# Editing an antibody against a DUF6471 domain

The surface this antibody covers is a helix that runs from a pair of glutamates through alanines and leucines, the loop that follows it, and part of a later helix. It belongs to a DUF6471 domain-containing protein from Betaproteobacteria.

Target sequence: MVAVRRDWNIEARRLLKREMASAGVGYEELSAALLLQGLNLSPKVLANKVNRGTFTLAFFMQCMAILKVGQVRLA

Starting antibody Fv: VH: QVQLVQSGSELKKPGASVKVSCKASEYTFKRHGANWVKQAPGQGFEWMGWITAVKGDTTYAQGFTGRFVFSLDTSVSTAYLQISSLKAEDTATYYCANPTHKGEEYWGQGTTVTVSS VL: DVVMTQTPPSLPVNPGEPASISCRSSQSLLNYLGDTLLHWYLQKPGQSPQLLIYKASNRFSGVPDRFSGSGSGTDFTLKISWVEAEDVGVYFCSQNVQGQLTFGGGTKLEIK

The structures and binding changes here all come from computer prediction, with nothing measured at the bench. HC and LC mark the antibody's heavy and light chains, each numbered sequentially. Every step is compared with the working design, the best one so far.

1. Should HC T28K+W50N+H101P raise or lower binding? HC Thr28 has no stable contact, Trp50 grazes target Gln37, and His101 rests on target Leu35 and Ser42 while hydrogen bonding to Asn40. Raise it greatly, the prediction says, and all three edits are kept. HC Lys28 stays clear and Asn50 grazes target Leu36. HC Pro101 keeps the packing without the hydrogen bonds; its ring may stiffen CDR-H3, though the edits share the credit.

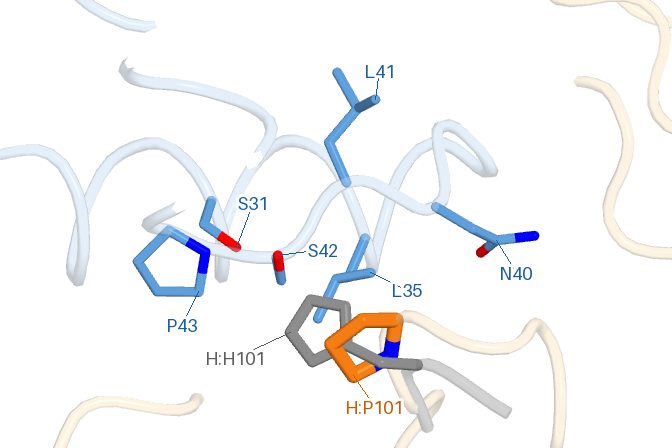
HC H101P beside target Leu35, Asn40 and Ser42, with the old side chain gray, the new one orange and the target blue. The close-ups each come from a single predicted structure, whose polar contacts are dashed; a bond that most other predictions lack is treated as absent in the text.

2. What is the expected effect of HC R31Q, where the arginine forms salt bridges with target Glu28 and Glu29? Predicted binding improves, and the edit is kept. HC Gln31 makes no lasting contact, but His32 now packs against both glutamates and Lys55 against target Lys68. Exposed salt bridges are often worth little, and releasing these may let the loops settle better.

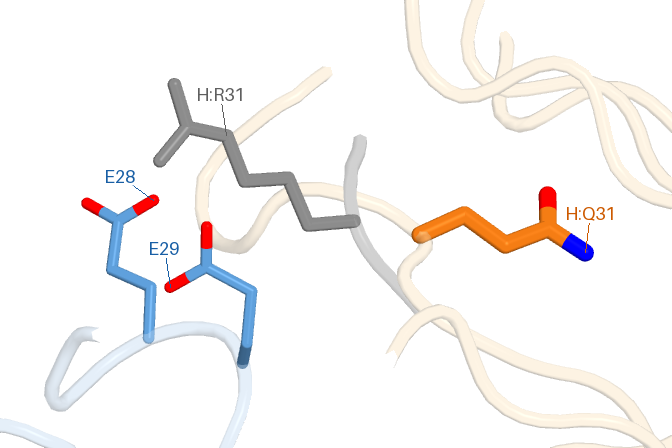
HC R31Q near target Glu28 and Glu29.

3. Can we make HC Q31R+G33Y+T52A+D57N without losing binding? HC Gln31 is free, Gly33 skims target Leu36, Thr52 lies on target Ala33 and Leu36, and Asp57 pairs with target Lys68. Yes, predicted binding improves, and all four join the working design. HC Arg31 returns without its salt bridges, Tyr33 covers target Ala32, Leu35 and Leu36, and Ala52 keeps target Ala33. HC Asn57 packs on target Ile66 and hydrogen bonds to its backbone, while HC Gly56 bonds to target Lys68. Burying more of the greasy helix plausibly contributes.

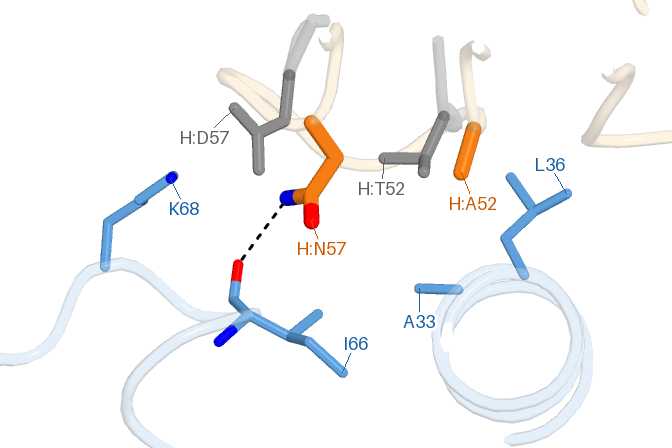
HC D57N and T52A with target Ala33, Leu36, Ile66 and Lys68.

4. Good or bad for binding: HC K55R+E105M with LC Q98H? HC Lys55 brushes target Ile66 and Lys68, HC Glu105 has no stable contact, and LC Gln98 brushes target Gln37. Neither, as modelled, so the working design stands. The replacements stay just as peripheral, which probably explains it.

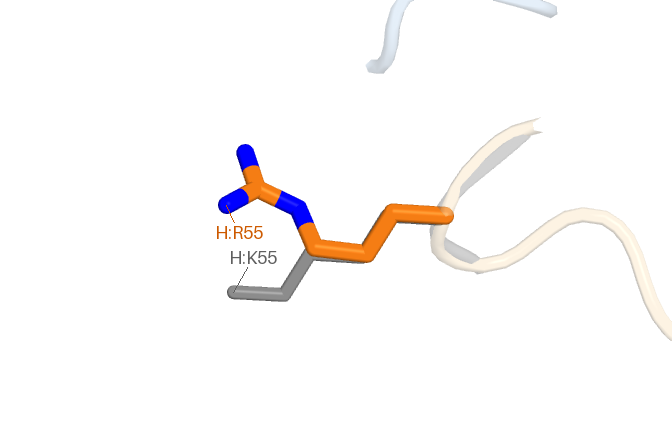
HC K55R, with no target residue near enough to draw.

5. Would HC P101L with LC Y32W+D35L strengthen or weaken binding? HC Pro101 packs against target Leu35, Leu41 and Ser42. LC Tyr32 contacts target Leu39, Ala58 and Phe59 and hydrogen bonds to Gln62, while LC Asp35 grazes target Asn40. Weaken it sharply, by prediction, so the set is dropped. Both new leucines reach target Asn40, but LC Trp32 loses target Ala58 and Gln62. The added contacts may not repay the lost hydroxyl and proline ring.

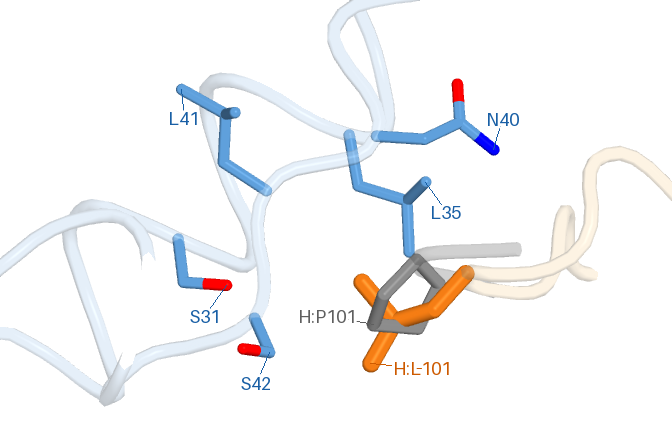
HC P101L among target Leu35, Asn40, Leu41 and Ser42.

6. What should we expect from HC P101Q alone, replacing the ring that lies on target Leu35, Leu41 and Ser42? A large predicted loss, and proline stays. HC Gln101 holds only target Ser42. A flexible, polar side chain seems a poor substitute for a rigid ring against two leucines.

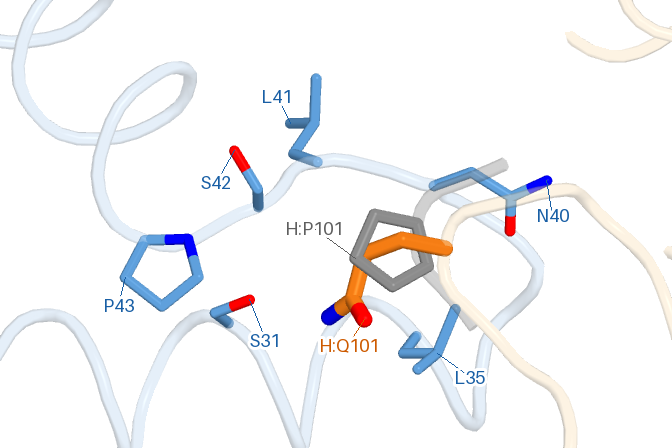
HC P101Q near target Leu35, Leu41 and Ser42.

7. Is it safe to make HC A34G+N35S+T100R with LC N96L? HC Ala34 and Asn35 skim target Leu36, HC Thr100 skims target Leu35 and Asn40, and LC Asn96 skims target Gln37 and Gly38. No, predicted binding drops, and none is kept. LC Leu96 gains packing on target Leu36 and Gly38, and HC Arg31 on target Glu28 and Ala32. The contacts do not explain the decline.

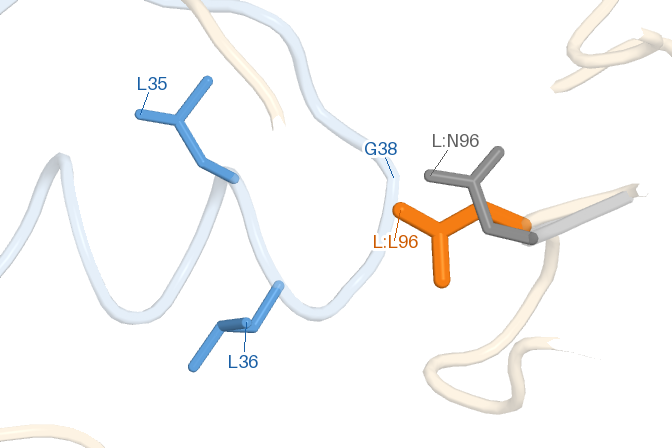
LC N96L beside target Leu35, Leu36 and Gly38.

8. Help or harm: HC I51M+P99D with LC N31D? HC Ile51 grazes target Leu36, HC Pro99 sits on target Leu35 and Leu36, and LC Asn31 hydrogen bonds to the backbone of target Gly38. Severe harm is predicted, and the set is discarded. No reliable bound arrangement emerges. A charge against two leucines is a likely cost, and aspartate also lacks asparagine's hydrogen-bond donor.

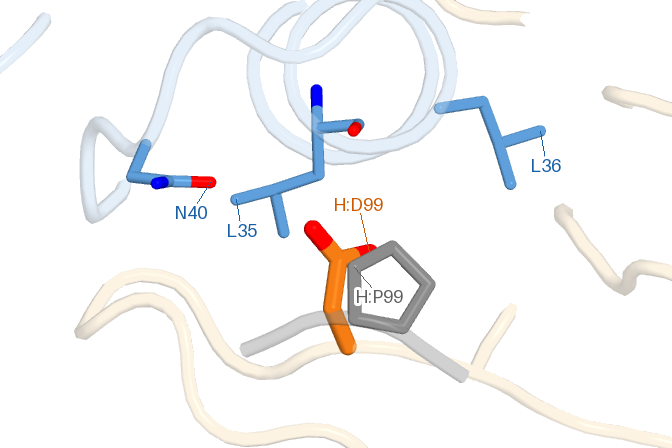
HC P99D, overlaid on the working design's pose, with target Leu35, Leu36 and Asn40.

9. Does binding rise or fall with HC G56M+G103D and LC L33F+N96T? HC Gly56 bonds through its backbone to target Lys68, and LC Leu33 packs on target Leu39 and Leu41. HC Gly103 and LC Asn96 make only glancing contacts. It is predicted to fall steeply, so nothing changes. HC Met56 loses the bond, LC Phe33 loses target Leu41, and HC Pro99 slips off target Leu35. The bulkier side chains may unseat the neighbouring loops.

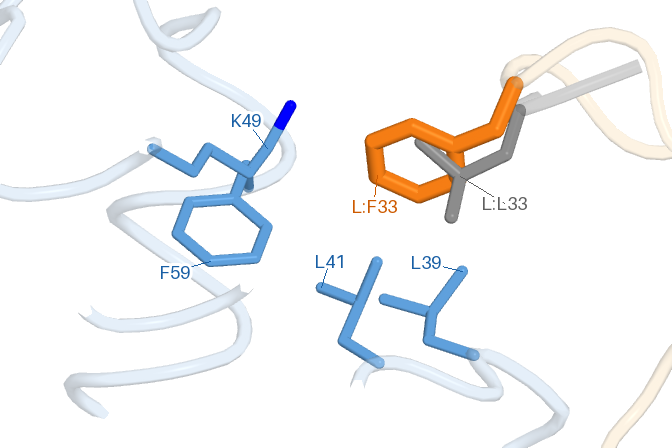
LC L33F with target Leu39, Leu41, Lys49 and Phe59.

10. What is the likely effect of HC Y33V+P101S with LC G99E? HC Tyr33 and Pro101 both press on target Leu35 and its neighbours, and LC Gly99 skims target Leu36 and Gln37. Much weaker predicted binding, and we leave these behind. HC Val33 keeps target Ala32 and Leu36, while HC Ser101 trades its packing for a backbone bond to target Asn40. Both let go of target Leu35, a plausible cause.

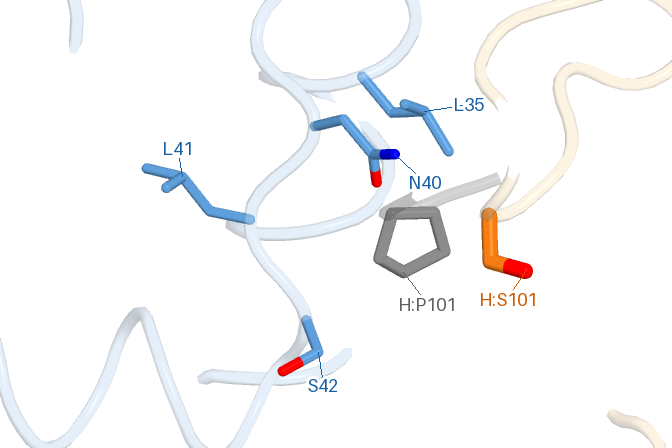
HC P101S near target Leu35, Asn40, Leu41 and Ser42.

11. Can binding withstand HC Y33H+N57H with LC N31K+N96M? HC Tyr33 covers the leucine-rich helix, HC Asn57 and LC Asn31 bond to the target backbone at Ile66 and Gly38 respectively, and LC Asn96 is marginal. No, the prediction is far worse, and the edits are rejected. The complex cannot be placed with confidence, perhaps because three anchors change at once.

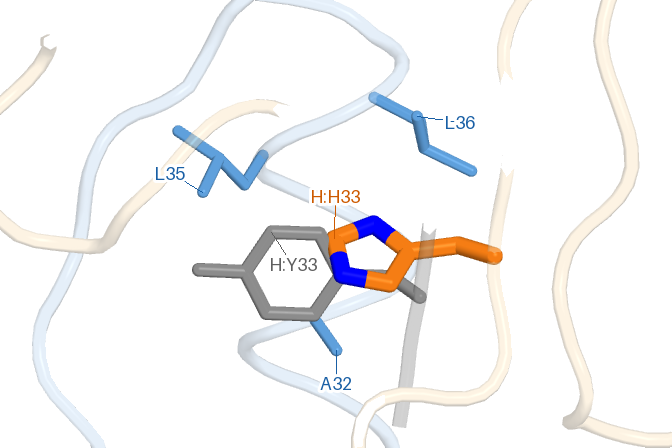
HC Y33H against target Ala32, Leu35 and Leu36.

12. Gain or loss: HC A34K+N57W with LC L37D? HC Ala34 grazes target Leu36, HC Asn57 holds target Ile66, and LC Leu37 rests on target Gly38. A heavy predicted loss, so the working design stays. There is no trustworthy pose to inspect. Burying new charges or crowding target Ile66 could each be responsible.

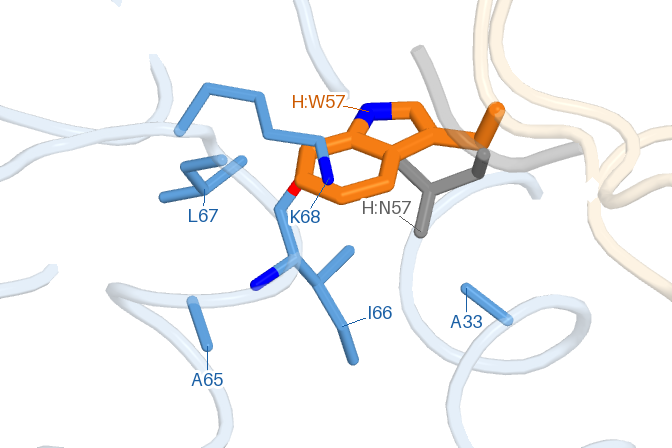
HC N57W, overlaid on the working design's pose, with target Ala33, Ile66 and Lys68.

13. Would HC A53S, at an alanine that only brushes target Glu29, raise or lower binding? Neither, by prediction, and alanine is retained. The serine brushes the same residue, so its hydroxyl apparently adds little.

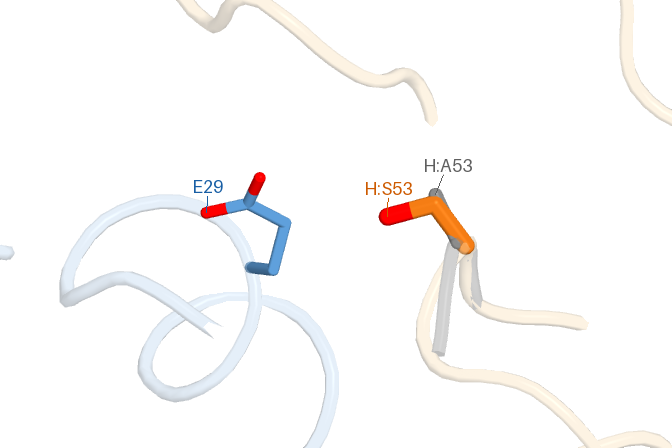
HC A53S beside target Glu29.

14. What does HC K55R do alone, given the lysine's faint contact with target Ile66 and Lys68? Essentially nothing to predicted binding, and lysine remains. Arginine keeps the same charge and the same faint contacts, consistent with step 4.

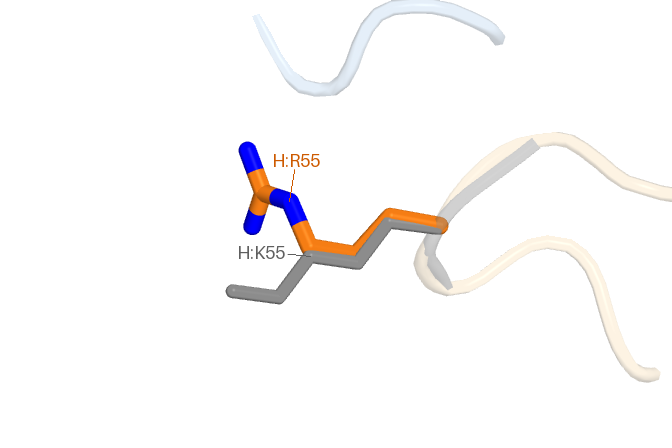
HC K55R by itself, with no target residue within drawing range.

15. Can we afford HC A52Y+V54N+G56W+N57W? HC Ala52 packs on target Ala33, and HC Val54 on target Val25, Glu29 and Ile66. HC Gly56 and Asn57 supply hydrogen bonds. No, predicted binding plunges, and the set is abandoned. The model finds no convincing pose. Three large aromatics probably overfill this close-fitting loop, while HC Asn54 removes a hydrophobic contact.

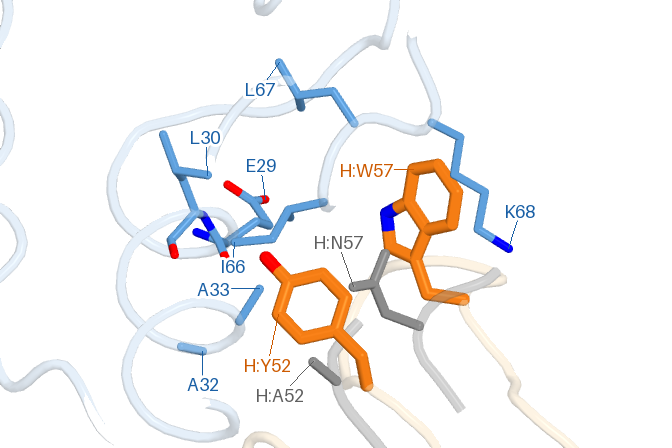
HC N57W and A52Y near target Glu29, Ala33, Ile66 and Lys68.

16. Good or bad: HC Y33A+N57D+P101H? HC Tyr33 and Pro101 flank target Leu35, and HC Asn57 bonds to target Ile66. Very bad in the prediction, so none is adopted. HC Ala33 loses target Leu35, and HC Asp57 makes only fleeting contacts. HC His101 packs on target Leu35, Ser42 and Pro43 and bonds to Asn40, but misses Leu41. Largely undoing earlier edits at these three sites probably accounts for the drop.

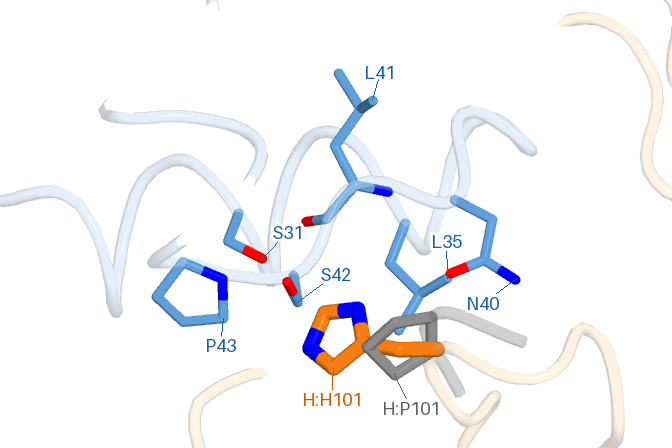
HC P101H with target Leu35, Asn40, Ser42 and Pro43.

The best design is the one from step 3, carrying HC T28K+G33Y+W50N+T52A+D57N+H101P and an unchanged LC. Its interface is confidently modelled, and its predicted binding is far better than the starting antibody's.

Best design: VH: QVQLVQSGSELKKPGASVKVSCKASEYKFKRHYANWVKQAPGQGFEWMGNIAAVKGNTTYAQGFTGRFVFSLDTSVSTAYLQISSLKAEDTATYYCANPTPKGEEYWGQGTTVTVSS VL: DVVMTQTPPSLPVNPGEPASISCRSSQSLLNYLGDTLLHWYLQKPGQSPQLLIYKASNRFSGVPDRFSGSGSGTDFTLKISWVEAEDVGVYFCSQNVQGQLTFGGGTKLEIK

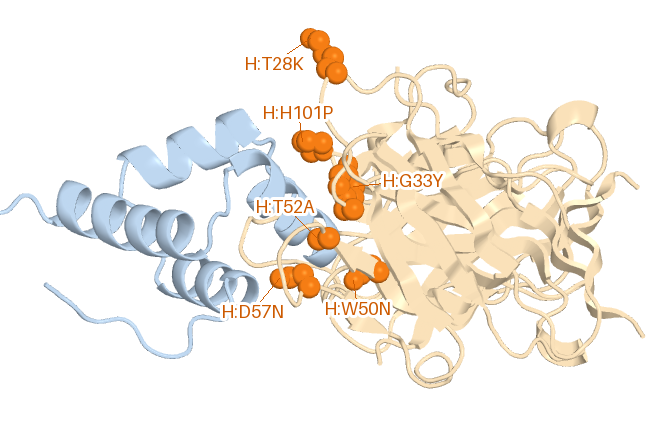
The final complex, with the target pale blue, the antibody pale orange and the side chains that differ from the start as orange spheres.

So what does this target want? The predictions favor hydrophobic cover for target Leu35 and Leu36, supplied by HC Tyr33, Pro99 and Pro101, with Asn50 alongside. Proline at HC 101 has the most direct support, since swapping it alone for glutamine is costly. Most other preferences are inferred from grouped edits.

Around target Ala33, Ile66 and Lys68, they favor compact residues: HC Ala52 and Val54 for packing, and Gly56 and Asn57 for hydrogen bonds. Along the target's Gly38 to Leu41 loop, they favor keeping LC Asn31, Leu33 and Leu37, plus LC Tyr32, whose hydroxyl can reach target Gln62.

The changes to avoid are bulky residues in CDR-H2, charges at the hydrophobic contacts, and trading leucine packing for a bond to target Asn40. Salt bridges to target Glu28 and Glu29 appear dispensable, and conservative swaps at HC 53 and 55 make little predicted difference.